# Recognition of an HK97 gp10 family phage protein by a minibinder

The target was an HK97 gp10 family phage protein from Leptolyngbya.

Target sequence: MKIDLSKVNRAIEGAFKATVEQYAENCTEAIDAEIWRWDGITLRKSGEVATSPRTIRDTDELRDSQEVSFPDANTAIVEYTAEHAANVHEGIDSNGNPTPARPWLEHAAANTDFQGIMTTELRKRLKS

Starting binder: MTRKEFIINFPKIDFVAELQEIIEEVYPDIPPEVIESIRRRVREMKKEGESDDSIKRLIMALLEPYA

Folding the sequences together gives this model.
Amino acid sequence: MKIDLSKVNRAIEGAFKATVEQYAENCTEAIDAEIWRWDGITLRKSGEVATSPRTIRDTDELRDSQEVSFPDANTAIVEYTAEHAANVHEGIDSNGNPTPARPWLEHAAANTDFQGIMTTELRKRLKS
Amino acid sequence: MTRKEFIINFPKIDFVAELQEIIEEVYPDIPPEVIESIRRRVREMKKEGESDDSIKRLIMALLEPYA
Repeated sequence: MKIDLSKVNRAIEGAFKATVEQYAENCTEAIDAEIWRWDGITLRKSGEVATSPRTIRDTDELRDSQEVSFPDANTAIVEYTAEHAANVHEGIDSNGNPTPARPWLEHAAANTDFQGIMTTELRKRLKS
Repeated sequence: MTRKEFIINFPKIDFVAELQEIIEEVYPDIPPEVIESIRRRVREMKKEGESDDSIKRLIMALLEPYA
């Protein structure tokens, strides 16, 4: 009997990439989640009262700015390059004032079973 | 003008026990004493706080004679 250790290493690498891609998909789904709804009153620069309720603004630009990269075999980065991404995530408006934080990356992480996905993908790739 | 990112590191995914179980399923002819030795070493490394990457490398090294 011989063990194909190259196949095992490729399966580990492939399972890691697939796990990260699933997390990235969960991040995209989290952007539109109803939990980010803010019912507060906002006064616009014009003096208008902004109508409620509101969710994450400019979601198309935010969603389209997702970039996934793998700096090395053990590291992945899921990032959003839209200029308002950090402000939305941390709860800061364009003037530096506090707003409700909408940390969709953390929400997605809390709702992603990294270990379970990794294991499922690893099993699939080793048994193929 | 600031990006937002989430960094995912391989050591944060605790998959080593499942890796070992899956290898045993795929390669059922590995001698039982080898399997038990690997299990014992993995338990010791986890107790000592070794990373999953280090444990993975050990598992691969202990299986090398059967490659």

All structures and binding outcomes described here were computed, not measured.

## The paired strand and flanking helices

Trial 1 changed the binder's arginine 3, glutamate 5 and tyrosine 66 to leucine, and isoleucine 22 to valine. Arg3 had formed a salt bridge with target Glu79, Glu5 had touched target Ile77 and Glu79, Tyr66 target Ile3, and Ile22 target Leu122, Arg123 and Leu126. What the substitutions did, essentially, was leave predicted binding as it was, so the starting design remained the incumbent. Val22 and Leu66 kept their predecessors' contacts, suggesting that smaller hydrophobic residues could serve there.

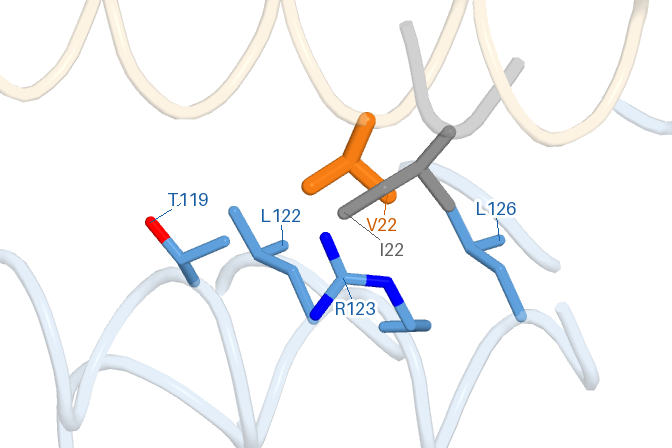
Isoleucine 22 to valine, with the old side chain gray, the new one orange, and target Leu122, Arg123 and Leu126 blue. In every panel, a dashed line is a polar contact in that particular model; the discussion ignores those that don't recur across predictions.

Trial 2 changed lysine 4 and methionine 60 to arginine, isoleucine 7 to proline, and glutamate 25 to aspartate. Lys4 had formed a salt bridge with target Glu90, and Glu25 with target Arg123 and Lys127; Met60 had touched target Leu5 and Val8, while Ile7 grazed the target's strand. The variant was predicted to engage less strongly than the incumbent. No reliable pose emerged, possibly because proline distorted the binder's pairing strand.

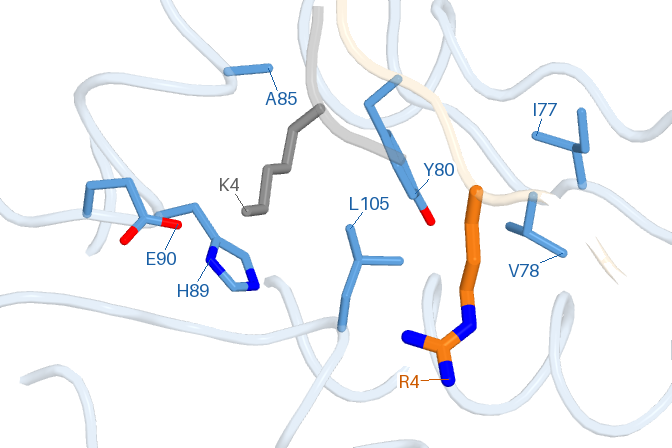
Lysine 4 to arginine, overlaid on the earlier pose, near target His89 and Glu90.

Trial 3 changed lysine 4 to isoleucine, phenylalanine 6 to valine, phenylalanine 15 to tyrosine, and tyrosine 27 to tryptophan. Their target partners had included, respectively, His89 and Glu90; Tyr23 and Leu105; Ile12 and Met118; and Ile3 and Asp4. Relative to the incumbent, the set seemed to favor complex formation in the model and was carried forward. Ile4 traded the salt bridge for added packing against target Ala86 and Trp104, Tyr15 reached target Leu122, and Trp27 target Val8, though Val6 lost contacts. Better hydrophobic fit plausibly helped, but no substitution was isolated.

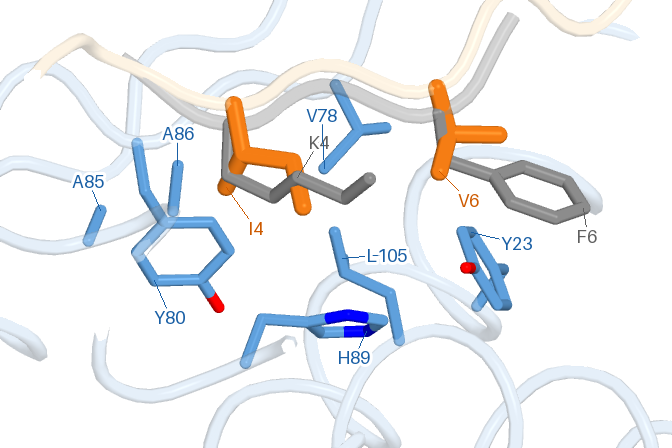
Lysine 4 to isoleucine and phenylalanine 6 to valine, near target Tyr23, His89 and Leu105.

Trial 4 changed threonine 2 to tyrosine, arginine 3 and asparagine 9 to threonine, and isoleucine 22 to aspartate. Thr2 had made backbone hydrogen bonds with target Glu83 and Ala86, Arg3 had touched target Thr81, Asn9 very little, and Ile22 the target's Leu122 patch. The binder's predicted rank fell far below the incumbent's. Its placement was uncertain; burying a carboxylate against leucines was probably costly.

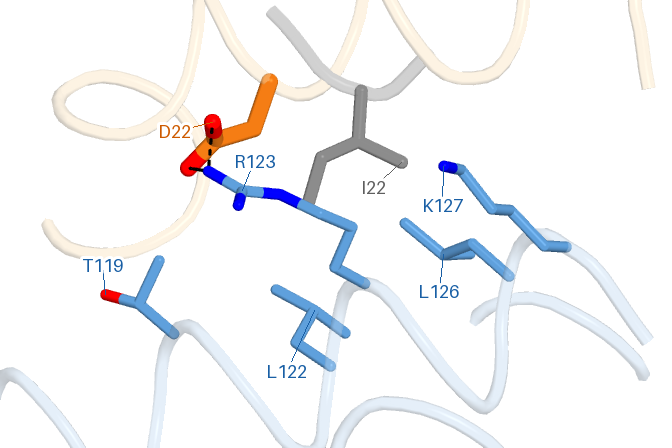
Isoleucine 22 to aspartate, near target Leu122, Arg123 and Leu126.

Trial 5 changed aspartate 29 to lysine and tyrosine 66 to histidine. Both had touched target Met1, and Tyr66 also target Ile3. Afterward, computed affinity was much lower. No dependable complex was modelled, perhaps because the hold on the target's N-terminus weakened.

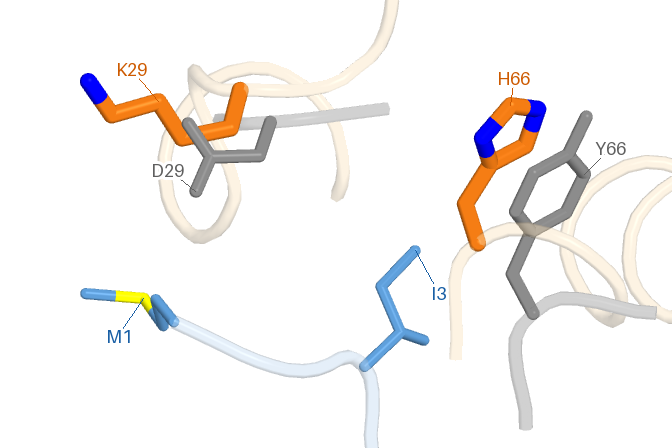
Tyrosine 66 to histidine and aspartate 29 to lysine, beside target Met1 and Ile3.

## The central loop and its neighbors

Trial 6 changed arginine 3 to histidine, isoleucine 4 to leucine, phenylalanine 10 to glutamine, and leucine 19 to isoleucine. On the target, these had touched, respectively, Thr81, the His89 pocket, Phe16 with Met118, and Ile12. In silico, the set lowered affinity sharply. Leu4 kept the pocket contacts and Gln10 added hydrogen bonds, but Ile19 lost steady contact. The new polar bonds may not have repaid the loss of hydrophobic surface.

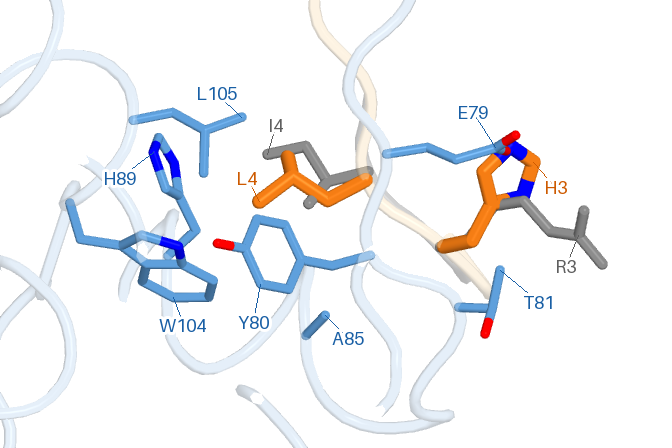
Isoleucine 4 to leucine and arginine 3 to histidine, near target Thr81, His89 and Trp104.

Trial 7 changed methionine 1 to glutamine and glutamate 18 to alanine. Met1 had grazed target Glu83, while Glu18, in the first helix, lay against target Thr119. What the pair did was greatly boost predicted binding, making this the incumbent. Ala18 kept that contact, and binder Leu19, Glu21 and Glu25 gained packing against target Leu122, Thr119 and Arg123, although a few other contacts lapsed. A small, uncharged residue may have let the helices settle together, but Gln1 could also have contributed.

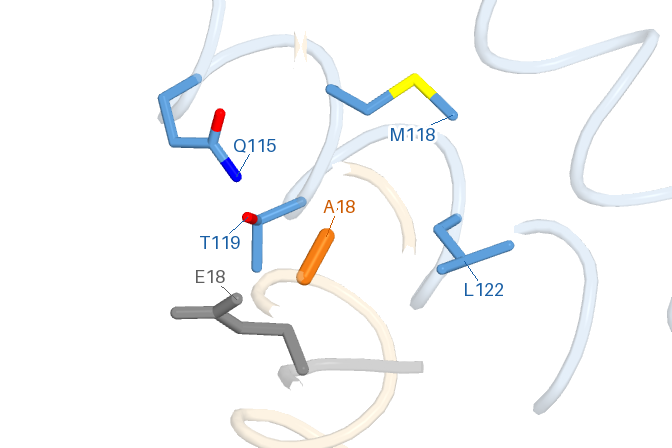
Glutamate 18 to alanine, near target Met118, Thr119 and Leu122.

Trial 8 changed arginine 3 to lysine, isoleucine 22 to glutamate, lysine 56 to serine, and alanine 67 to glycine. Arg3 had made only glancing contacts; Ile22 had touched target Leu122 and Arg123, Lys56 target Asn9 and Ile12, and Ala67 target Leu5. The variant was predicted to engage far less strongly than the incumbent. It found no convincing pose, again suggesting that acid suited position 22 poorly.

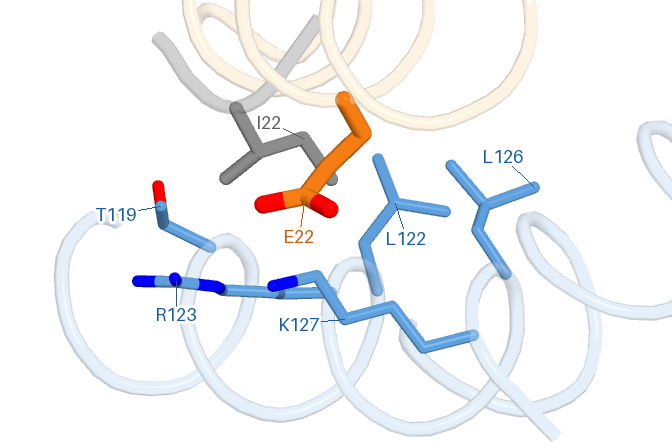
Isoleucine 22 to glutamate, near target Leu122, Arg123 and Leu126.

Trial 9 changed glutamate 5 to serine and phenylalanine 10 to glutamine. Glu5 had rested against target Ile77 and Glu79, and Phe10 against target Phe16 and Asn74. Relative to the incumbent, the pair seemed to strongly disfavor the modelled complex. Ser5 lost target Ile77. Gln10 again added hydrogen bonds, but binder Ile13 lost target Phe16 and Phe114, suggesting that the ring had helped organize the loop.

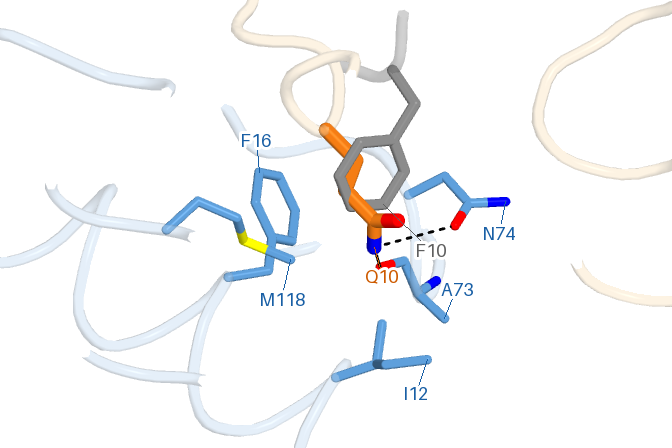
Phenylalanine 10 to glutamine, near target Phe16, Ala73 and Asn74.

Trial 10 changed alanine 18 to leucine, valine 26 to alanine, aspartate 29 to glutamate, and lysine 56 to arginine. Their respective target partners had been Thr119; Leu126 and Lys127; Met1; and Asn9 and Ile12. The binder was predicted to rank far below the incumbent. Leu18 still touched target Thr119, but Ala26 and Arg56 largely disengaged, so lost packing was as plausible a cause as bulk at position 18.

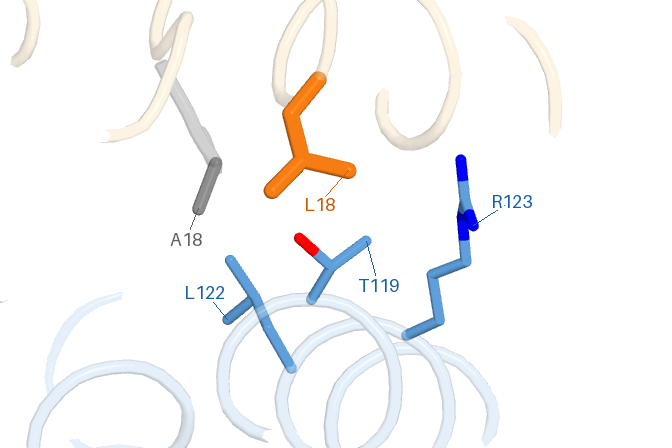
Alanine 18 to leucine near target Thr119, with the old binder overlaid on the new pose.

Trial 11 changed isoleucine 13 to leucine and alanine 17 to glutamine. Ile13 had nestled among target Phe16, Thr19, Phe114 and Met118, while Ala17 brushed target Gln115. After the substitutions, expected affinity was lower. Leu13 kept the same partners and Gln17 lay against target Gln115, so the contacts did not explain the decline.

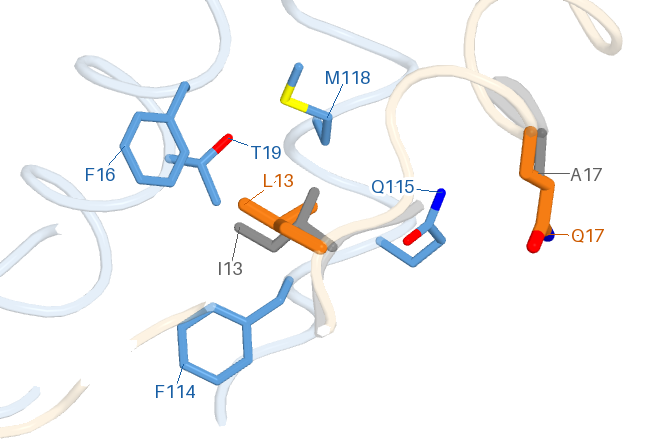
Isoleucine 13 to leucine and alanine 17 to glutamine, near target Phe16, Phe114 and Gln115.

## The target's chain ends

Trial 12 changed asparagine 9 to lysine and tyrosine 66 to leucine. Asn9 had skimmed target Asn74 and Thr75, and Tyr66 had held target Ile3. In silico, the pair greatly reduced affinity. No pose was trustworthy. Because Leu66 had been tolerated in trial 1, suspicion fell on Lys9, although the surrounding sequence differed.

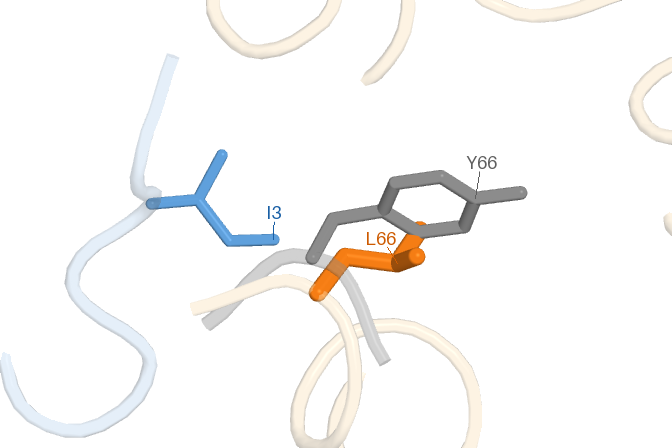
Tyrosine 66 to leucine, overlaid on the earlier pose, beside target Ile3.

Trial 13 changed alanine 18 to valine, isoleucine 22 to threonine, and leucine 63 and glutamate 64 to lysine. Ala18 and Ile22 had faced the target's C-terminal helix, Leu63 had covered target Ile3 and Leu5, and Glu64 had grazed the latter. The effect was to cut predicted binding severely. The binder could not be placed reliably; added polarity at two hydrophobic patches was a possible cause.

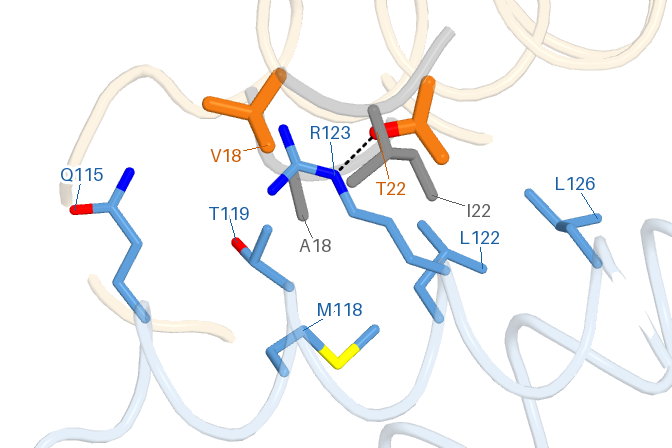
Isoleucine 22 to threonine and alanine 18 to valine, near target Thr119, Leu122 and Arg123.

Trial 14 changed glutamine 1 to tyrosine, arginine 3 to glutamine, isoleucine 22 to threonine, and valine 26 to isoleucine. Gln1 and Arg3 had made little contact; Ile22 had touched target Leu122 and Arg123, and Val26 target Leu126 and Lys127. The modelled variant engaged less strongly than the incumbent. Tyr1 and Gln3 gained packing, but Thr22 exchanged target Leu122 for Leu126, and binder Glu25 lost its salt bridge to target Lys127. The helical losses may have outweighed the gains.

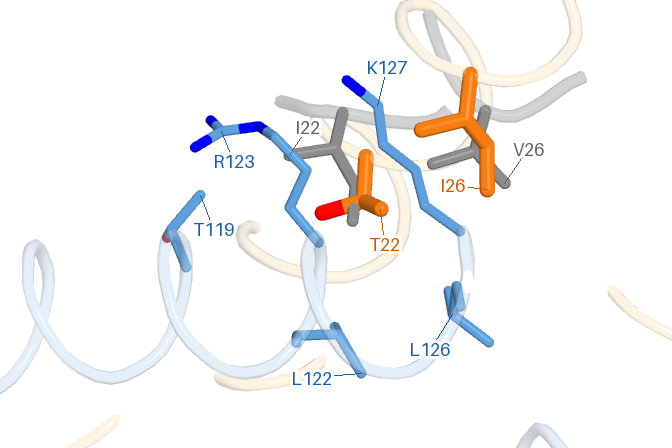
Isoleucine 22 to threonine and valine 26 to isoleucine, near target Leu122, Leu126 and Lys127.

Trial 15 changed glutamine 1 to arginine, glutamate 5 to aspartate, aspartate 14 to serine, and leucine 63 to glutamate. Their respective target partners had been Glu83, faintly; Ile77 and Glu79; Gln115; and Ile3 and Leu5. Against the incumbent, the set was predicted to heavily disfavor complex formation. The pose was unresolved. As in trial 13, charge at position 63 may have suited its nonpolar partners poorly.

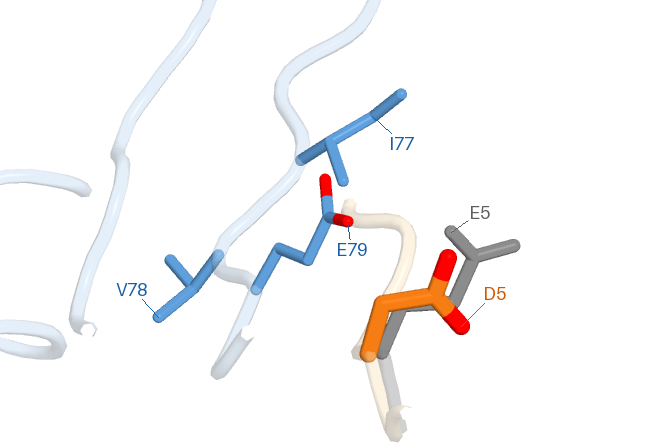
Glutamate 5 to aspartate, beside target Ile77, Val78 and Glu79.

## The strand's hydrophobic face

Trial 16 changed isoleucine 4 to valine, valine 6 to tryptophan, phenylalanine 10 to tyrosine, and valine 26 to arginine. Their target contacts had included Trp104, Leu105, Phe16 and Leu126, respectively. The binder's computed rank was far below the incumbent's. Trp6 found new partners, but Val4 lost target Trp104, Tyr10 lost the backbone bond to target Asn74, and Arg26 approached the like-charged target Lys7. Any of these could have contributed.

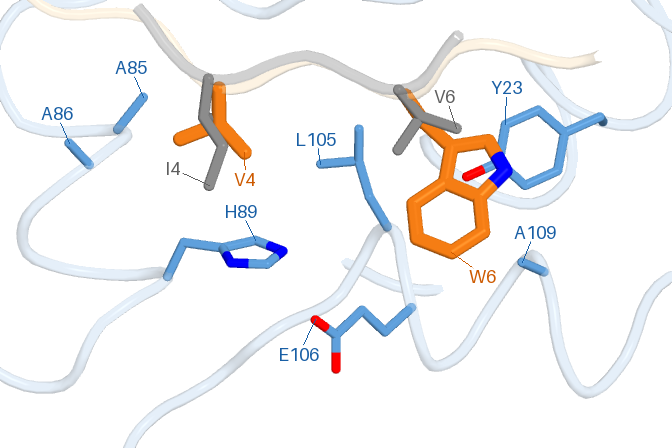
Isoleucine 4 to valine and valine 6 to tryptophan, near target Tyr23, His89 and Leu105.

Trial 17 changed isoleucine 8 to arginine, alanine 18 to glutamine, glutamate 25 to lysine, and valine 26 to methionine. Ile8 had sat among target Val20, Tyr23 and Phe114; the others had lined the target's C-terminal helix. Afterward, predicted affinity was far lower. Arg8 lost that pocket and the backbone bond to target Ala76, while Lys25 made no salt bridges. Positive charge probably suited neither the hydrophobic pocket nor the basic patch.

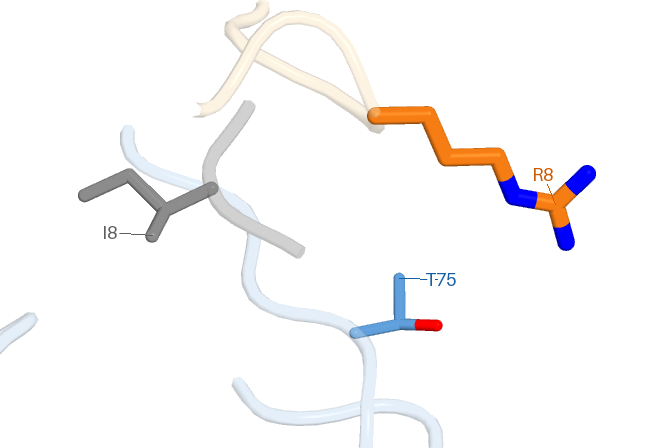
Isoleucine 8 to arginine near target Thr75, with the old binder overlaid on the new pose.

Trial 18 changed glutamate 5 to arginine, isoleucine 8 to valine, valine 16 to methionine, and alanine 17 to glutamate. Glu5 had lain beside target Glu79 and Ile8 in its pocket, while the others made little or no contact. In silico, the set lowered affinity steeply. Arg5 gained a salt bridge with target Glu79, but Val8 no longer reached target Tyr23 or Phe114, suggesting that filling the pocket mattered more than pairing charges.

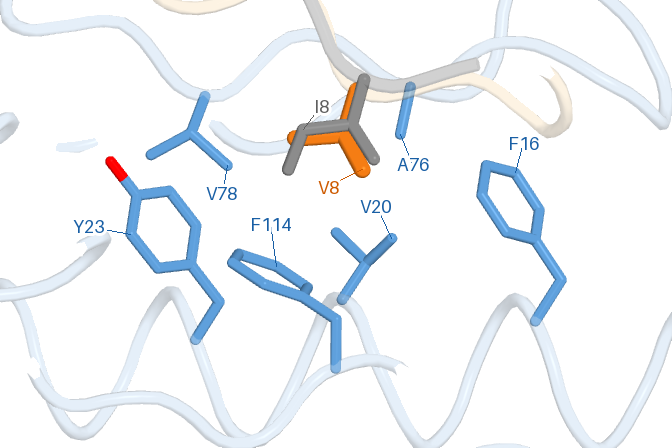
Isoleucine 8 to valine, near target Val20, Tyr23 and Phe114.

## The whole interface

The best predicted binder came from trial 7, carrying Gln1 and Ala18 along with Ile4, Val6, Tyr15 and Trp27 from trial 3.

Final binder: QTRIEVIINFPKIDYVAALQEIIEEVWPDIPPEVIESIRRRVREMKKEGESDDSIKRLIMALLEPYA

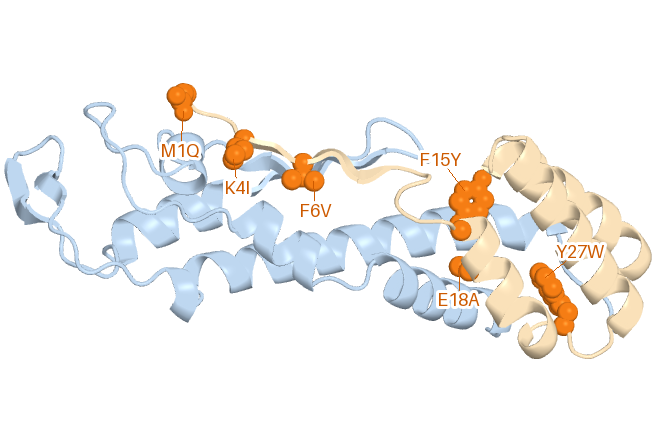
The final complex, with the target pale blue, the binder pale orange and side chains differing from the start as orange spheres.

Because substitutions always came in groups, preferences at single positions remained inferences. The predictions favored a binder strand bonded to the backbone of target Ala76, Val78 and Tyr80, with branched hydrophobic side chains at positions 4, 6 and 8, followed by Phe10 and Ile13 against target Phe16. Along the target's C-terminal helix they favored a small residue at binder position 18, aliphatic residues at 19, 22 and 26, and glutamate at 25 opposite target Arg123 and Lys127. Binder Trp27, Leu63 and Tyr66 supplied hydrophobic cover for target Ile3.

The predictions disfavored designs with charge at binder positions 8, 22, 26 or 63, lysine at 25, glutamine at 10, or shortened side chains at 8 or 26. New hydrogen bonds and salt bridges did not appear to make up for lost hydrophobic packing.